Researcher: The target is a Nudix hydrolase from an unclassified Roseibium.

Target sequence: MTIGARVIVLNDKGQVLLVRHSYLKGWYLPGGGIDPGETAGEAAAREVLEEAGVRATEPPELLGLFLNKRGMGRDHVALYVLRDWEPTDVYLLPNREILEADFFDHGQLPEDVTDATRARLDEFSKGKLPTSSYW

Starting binder: SKRERFRRAMRSPENRRDFAAFVRERALLAGMSVSEILDNFLDLEPVLPAFRIWRRKRRRRAAQ

The predicted pose of the binder on its target:
Amino acid sequence: MTIGARVIVLNDKGQVLLVRHSYLKGWYLPGGGIDPGETAGEAAAREVLEEAGVRATEPPELLGLFLNKRGMGRDHVALYVLRDWEPTDVYLLPNREILEADFFDHGQLPEDVTDATRARLDEFSKGKLPTSSYW
Amino acid sequence: SKRERFRRAMRSPENRRDFAAFVRERALLAGMSVSEILDNFLDLEPVLPAFRIWRRKRRRRAAQ
């Protein structure tokens, strides 16, 4: 049983950050697994820094815990929002894991985002995101 | 070849266990099953380096 972290990073225009991995099809919210010795919030901040060069200047805010019913059916995604951040020297630059990172309007998400990403972002943008639900 | 390099790496039981963990984490984060996330891998060429980077980062943090 495990928890992963995903982060809605918002810019001044209210657009959301998505990333494209070197090894996976499609666009994803930034995020990853939680390492031993760190909180889910620390993992959220670390992942956005590692993947997109976004440095949190305030802790990401936990929005909710979402059950992944696939597989073992016990694993959760902790979804965060990050509004207070600054760019680094590697902001949005490609790296060995991430080919592309960019901000998108909520109404113009790429067609190849996951169903979970599309659903949660739609709920978030409408102020209807539950704190406990399914991923 | 790059496929042969991947097969050789997967001869190690430790590498197979760690790779399975990498895949399961990707599946969780995508809201997919393992078989679904495997269908979303682009090619073996970028997968092995990405897995090695992911594992190196995890091992470094576990040692702190």

Modeller: All structures and effects of sequence changes discussed here are computed predictions, not measurements.

Researcher: The first mutant changes binder Phe22 to Thr, Glu25 to Gln, Gly31 to Leu and Leu42 to Val. On the target, Phe22 contacts Tyr23, Glu25 hydrogen-bonds to Gly33, Gly31 grazes Asn68, Arg70 and Trp135, and Leu42 lies along Tyr23 to Lys25. Is predicted binding about equal to the start's?

Modeller: No, it is far worse. No reliable complex emerges, and the four substitutions cannot be separated here. The starting design remains the baseline.

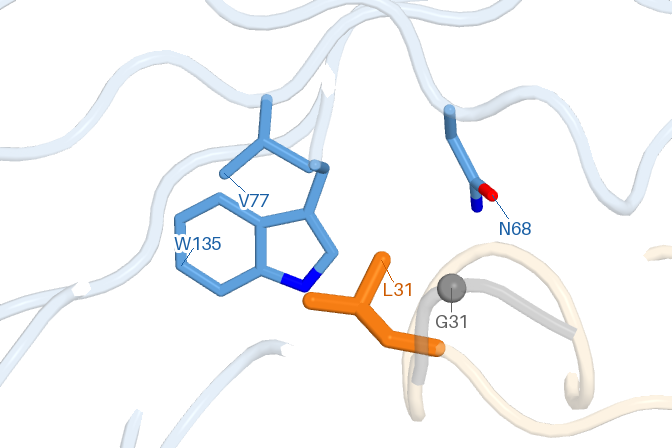
Gly31 to Leu near target Asn68, Val77 and Trp135, with the old residue gray, the new orange and the target's blue. The close-ups each come from a single predicted structure, whose polar contacts are dashed; the text follows the consensus of the predictions, so the two can differ.

Researcher: Pro46, in the binder's fourth helix, rests against target Ser22 and Tyr23. Would Pro46 to Glu bind more strongly or weakly?

Modeller: More strongly, by prediction, and it becomes the baseline. Glu46 keeps the Tyr23 contact, while binder Arg24 gains a salt bridge to target Asp75. Removing proline may steady the helix.

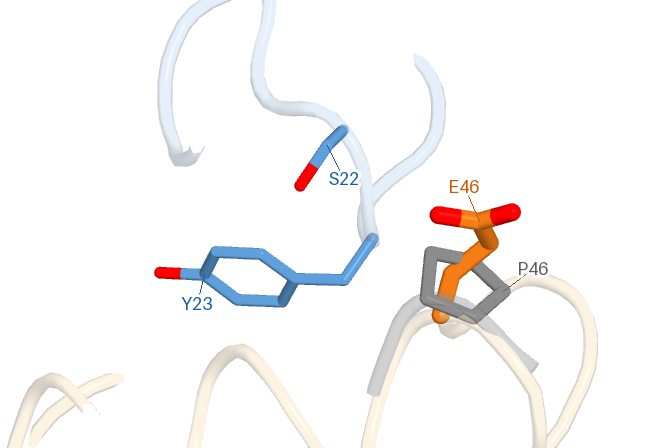
Pro46 to Glu beside target Ser22 and Tyr23.

Researcher: Consider Ala30 to Leu. This second-helix alanine brushes target Arg6, Tyr28, Thr114, Ala116 and Trp135. Does predicted binding rise, fall or hold?

Modeller: It falls sharply, with no dependable docking. With so many neighbours, there is probably no room for leucine.

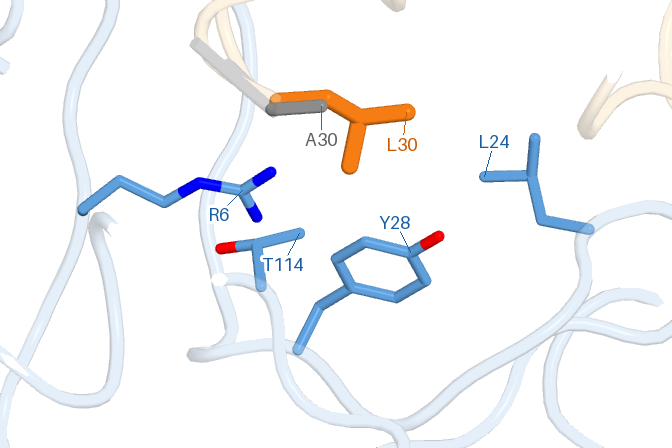
Ala30 to Leu among target Arg6, Leu24, Tyr28 and Thr114.

Researcher: Binder Arg26 leans on target Tyr23. True or false: Arg26 to Gln changes predicted binding very little.

Modeller: True. Gln26 lies against Tyr23 and hydrogen-bonds to it, suggesting that positive charge is dispensable here. The baseline keeps arginine.

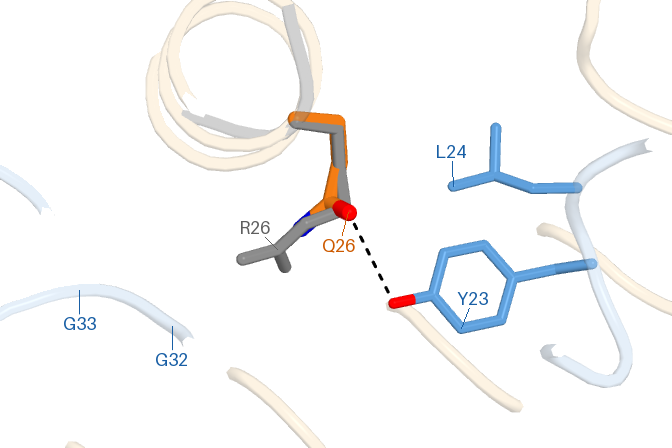
Arg26 to Gln near target Tyr23, Leu24, Gly32 and Gly33.

Researcher: Pro49, in the fourth helix, has no lasting target contact. Does Pro49 to Thr diminish binding?

Modeller: No, predicted binding improves, and Thr49 joins the baseline. It only grazes target Arg96, while binder Glu46 picks up target Ser22. The likelier benefit is a more regular helix, since proline cannot donate a backbone hydrogen bond.

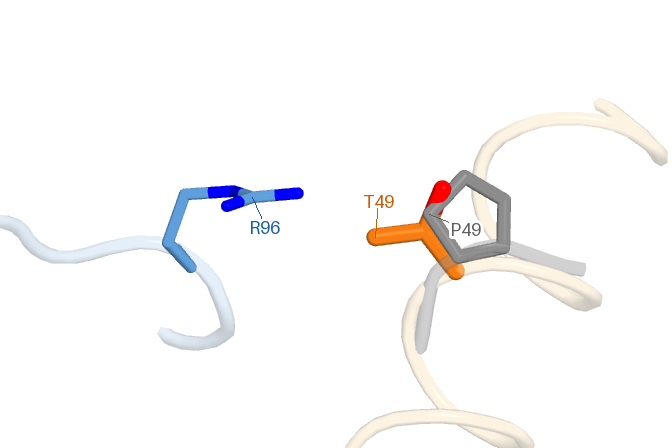
Pro49 to Thr near target Arg96.

Researcher: Next come Ala27 to Ser, Glu36 to Leu, Phe41 to Leu and Arg58 to Glu. On the target, Ala27 brushes Asn68, Glu36 pairs with Arg70, Phe41 covers Tyr23 and Leu24, and Arg58 pairs with Asp35. Are they tolerated?

Modeller: No, predicted affinity drops greatly. Ser27 gains a backbone hydrogen bond to Asn68, but both salt bridges disappear and Leu41 loses Leu24. Placing glutamate near the acidic Asp35 may contribute, though no substitution is isolated.

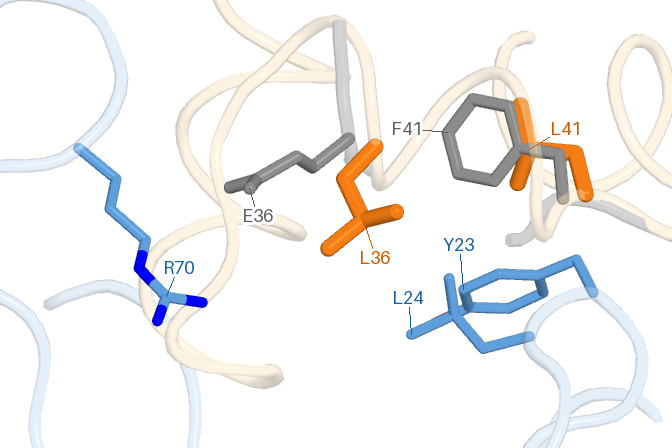
Phe41 to Leu and Glu36 to Leu, with target Tyr23, Leu24 and Arg70.

Researcher: Take Leu28 to Tyr, Gly31 to Tyr, Val47 to Leu and Arg58 to Tyr. Leu28 nestles among target Thr2, Ile3, Asn68 and Asp75 to Val77. Gly31 sits by target Trp135, Val47 skims target Tyr23, and Arg58 has its salt bridge. Does this mutant match the baseline?

Modeller: No, it is predicted to bind far worse, with no credible placement. Tyrosines at 28 and 31 could crowd the same patch, but any of the four might contribute.

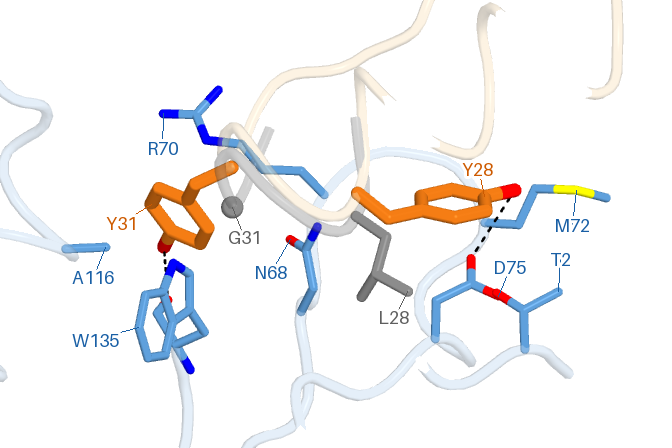
Leu28 to Tyr and Gly31 to Tyr near target Thr2, Asn68, Arg70, Met72, Asp75 and Trp135.

Researcher: Glu25, in the second helix, rests on target Gly33. Is Glu25 to Lys stronger or weaker?

Modeller: Weaker, in the prediction. Lys25 adds hydrogen bonds to target Thr2 and the Ile3 backbone, but binder Leu28 loses Thr2 and binder Met32 loses its backbone bond to target Asn68. The new bonds may come at the cost of shifting the helix.

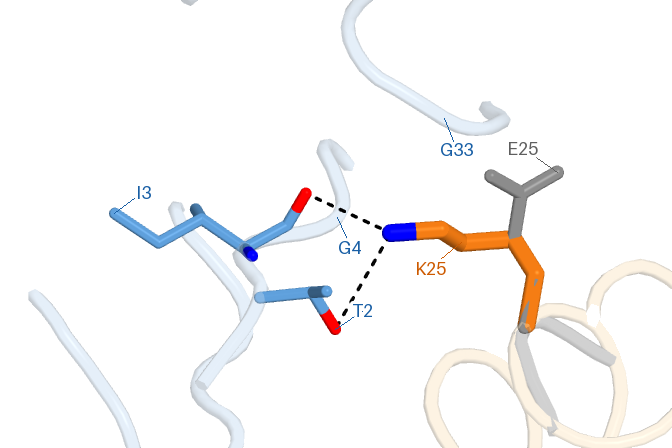
Glu25 to Lys near target Thr2, Ile3, Gly4 and Gly33.

Researcher: Consider Met32 to Ala, Glu36 to Leu, Leu42 to His and Glu46 to Gln. On the target, these positions contact Asn68, Arg70, the Tyr23 loop, and Ser22 with Tyr23, respectively. Which way does binding move?

Modeller: Far down, as modelled. His42 keeps its backbone pairing and adds a hydrogen bond to Ser22, but the bonds to Asn68 and Arg70 vanish, as does binder Asp39's to target Lys25. These losses may add up, with no single cause identifiable.

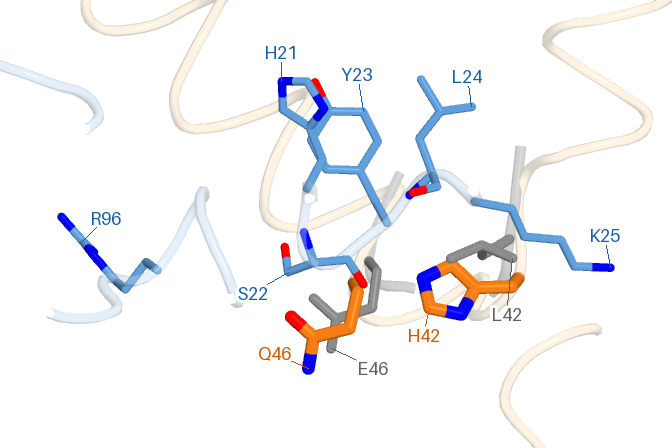
Leu42 to His and Glu46 to Gln beside target His21 to Lys25 and Arg96.

Researcher: Arg26 still contacts target Tyr23. With Thr49 now present, is it true that Arg26 to Gln makes little difference?

Modeller: Yes, predicted binding is similar, and arginine stays. Gln26 again hydrogen-bonds to Tyr23, while binder Phe41 loses contact with that ring, perhaps an even trade.

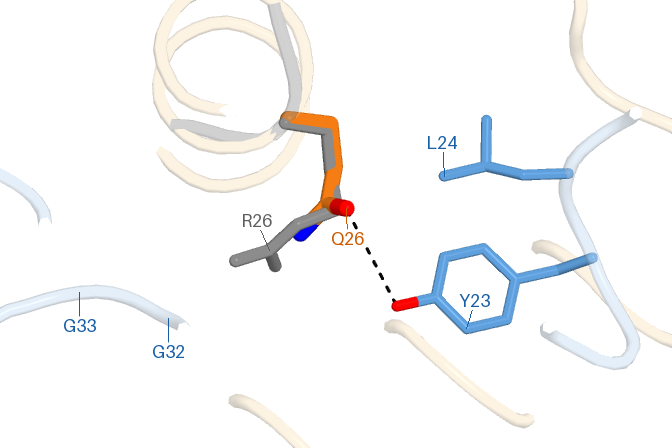
Arg26 to Gln with target Tyr23, Leu24, Gly32 and Gly33.

Researcher: Binder Thr49 lightly touches target Arg96. Does Thr49 to Ala diminish binding?

Modeller: No, predicted binding holds, and alanine touches Arg96 just as lightly. Threonine stays, but its earlier gain probably came from removing proline.

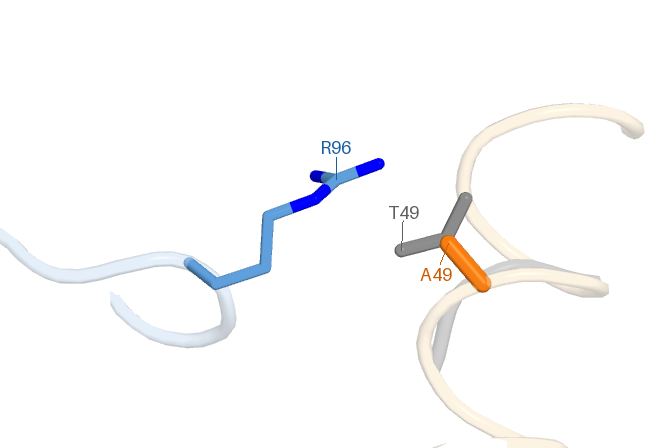
Thr49 to Ala near target Arg96.

Researcher: Is Leu28 to Phe tolerated in the patch formed by target Thr2, Ile3, Asn68 and Asp75 to Val77?

Modeller: Yes, with predicted affinity about unchanged. Phe28 gains target Gly4 and gives up Val77, so either hydrophobic side chain seems to fit. Leucine stays.

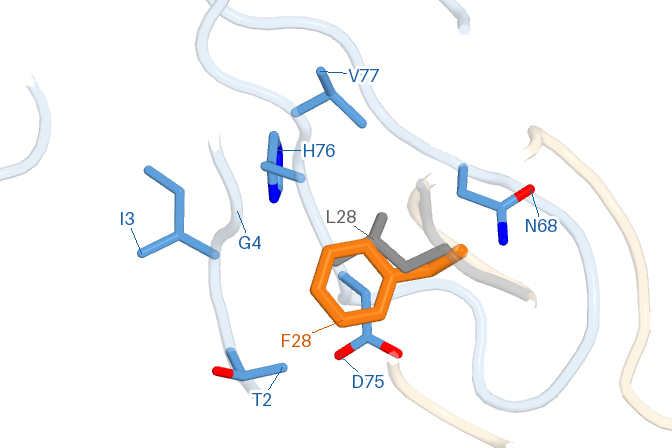
Leu28 to Phe among target Thr2 to Gly4, Asn68 and Asp75 to Val77.

Researcher: Leu42, in a binder loop, pairs backbones with target Tyr23 and contacts Leu24 and Lys25. Does Leu42 to Val alone bind about equally?

Modeller: Yes, by prediction, so the baseline stands. Valine preserves those contacts, probably because backbone pairing does not need leucine's length.

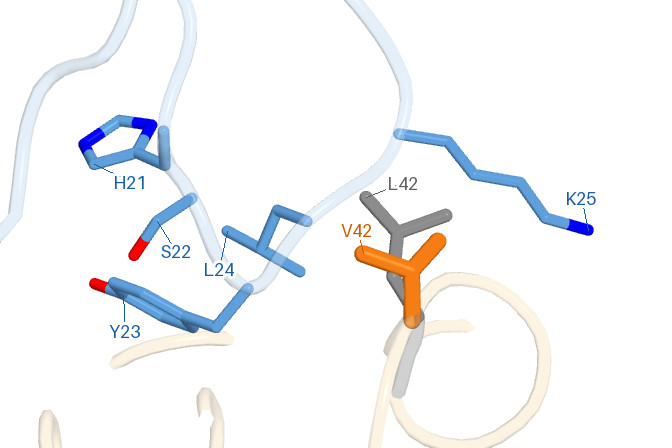
Leu42 to Val along target His21 to Lys25.

Researcher: Ser33, in the loop after the second helix, grazes target Arg70. Is Ser33 to Pro stronger or weaker?

Modeller: Much weaker, as predicted. Proline sits more closely against Arg70, but binder Arg24, Leu28 and Met32 lose target Asp75, Thr2 and Asn68, respectively. Its rigid ring may distort the loop and displace the preceding helix.

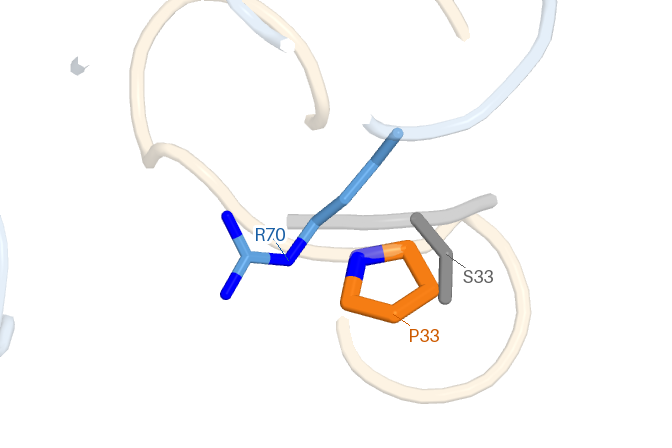
Ser33 to Pro beside target Arg70.

Researcher: Consider Arg61 to Ile, late in the fourth helix. The arginine forms salt bridges with target Asp35 and Glu50, although close to target Arg46. What happens to binding?

Modeller: The prediction is lower. Ile61 touches target Asp35 and Pro36 but cannot form salt bridges, and binder Lys57 loses its bridge to target Glu97. This acidic patch appears to favor positive charge.

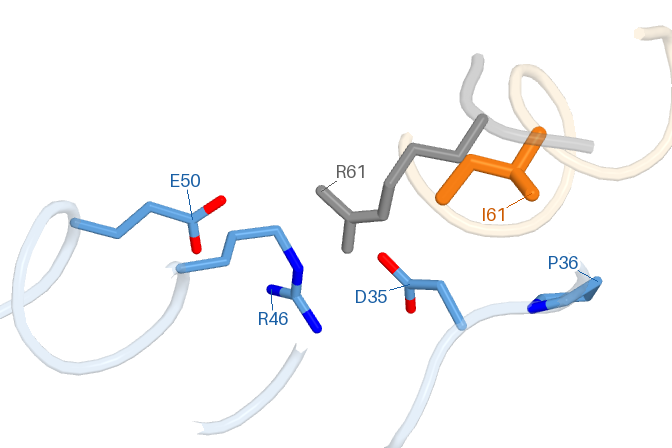
Arg61 to Ile near target Asp35, Pro36, Arg46 and Glu50.

Researcher: Glu36, in the third helix, pairs with target Arg70. True or false: Glu36 to Gln has little effect.

Modeller: True, in the prediction, and glutamate stays. The salt bridge goes, but binder Gly31 gains a backbone hydrogen bond to Arg70, which may compensate. Losing that bridge alone probably does not explain the mutants containing Leu36.

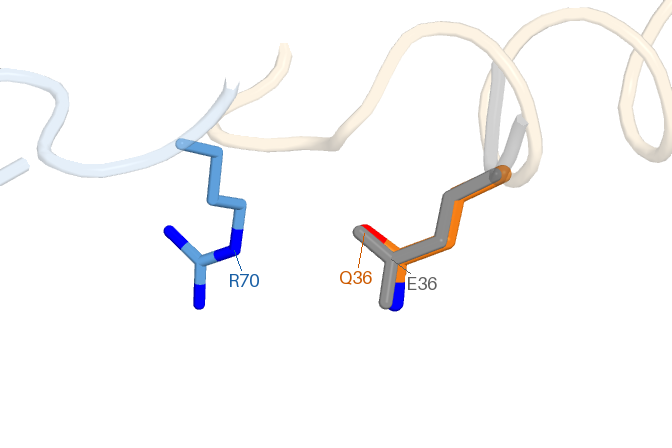
Glu36 to Gln beside target Arg70.

Researcher: Gly31 makes only glancing contact with target Asn68, Arg70 and Trp135. Does Gly31 to Leu alone diminish binding?

Modeller: Yes, the predicted loss is large. Leu31 presses against target Asn68, Val77 and Trp135, while binder Phe22, Arg24 and Leu28 lose target Tyr23, Asp75 and His76, respectively. The loop probably needs glycine's small size or backbone freedom, which could also explain both earlier mutants with bulky residues here.

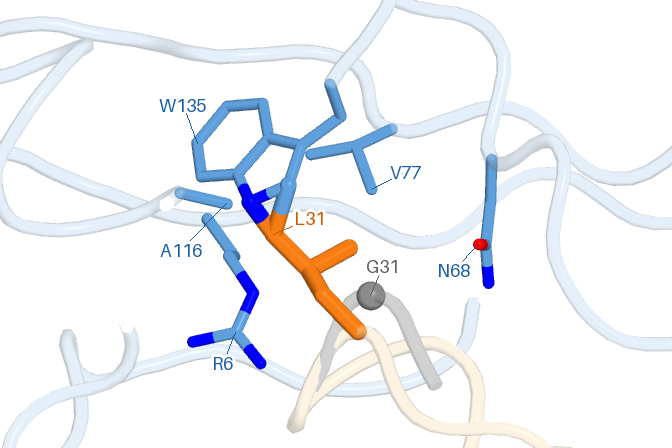
Gly31 to Leu among target Arg6, Asn68, Val77, Ala116 and Trp135.

Researcher: Take Arg3 to Gly, Arg26 to Lys, Leu38 to Lys and Arg58 to Lys. Arg3 and Leu38 have no lasting target contacts, Arg26 touches target Tyr23, and Arg58 pairs with target Asp35. Are these tolerated?

Modeller: Yes, and predicted affinity improves, so all four are kept. Lys26 hydrogen-bonds to Tyr23, Lys58 retains the salt bridge, and binder Glu25 bonds to the target's Gly33 backbone. Gly3 and Lys38 make no steady target contact. The contacts do not reveal which substitution helps.

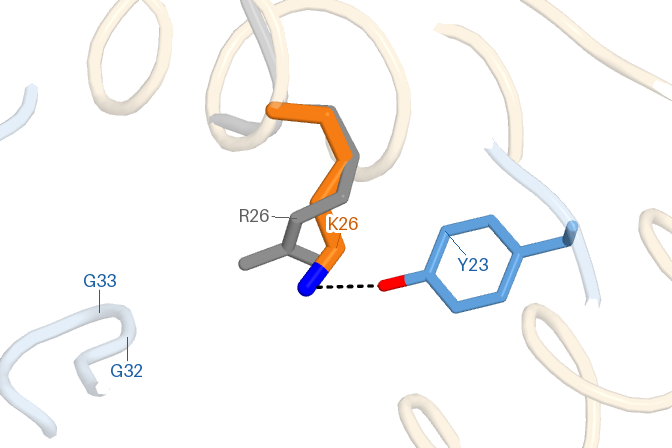
Arg26 to Lys near target Tyr23, Gly32 and Gly33.

Researcher: Which design is best overall?

Modeller: That last mutant, which also carries Glu46 and Thr49, is predicted to bind far better than the start.

Final binder: SKGERFRRAMRSPENRRDFAAFVREKALLAGMSVSEIKDNFLDLEEVLTAFRIWRRKKRRRAAQ

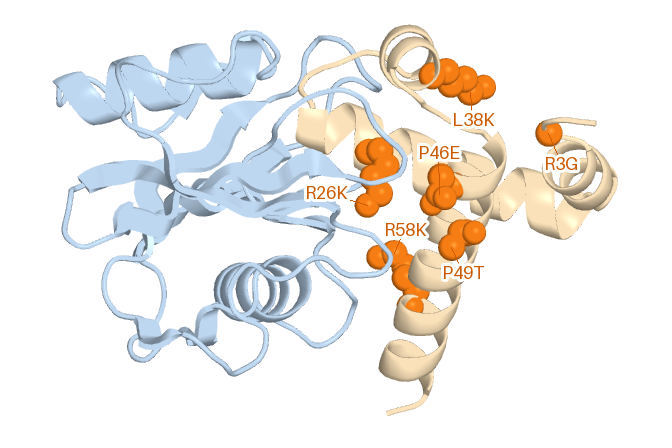
The final complex, with the target pale blue, the binder pale orange and side chains that differ from the start as orange spheres.

Researcher: What does this target want from a binder?

Modeller: The predictions favor a closely fitted second helix, with leucine or phenylalanine at 28, glutamate over lysine at 25, and Leu29 against target Gly4, Arg6 and Gly32. Binder Ala30 and Gly31 are best left small.

The target's Tyr23 loop is held by backbone pairing from binder positions 40 and 42, with leucine or valine at 42, and by a long polar side chain at 26. Target Asp35, Glu50 and Glu97 suit positive residues at binder positions 57, 58 and 61, whereas position 36 accepts glutamate or glutamine.

The predictions argue against bulk at 30 and 31, proline at 33, 46 or 49, and added contacts that come at the expense of the second helix's fit.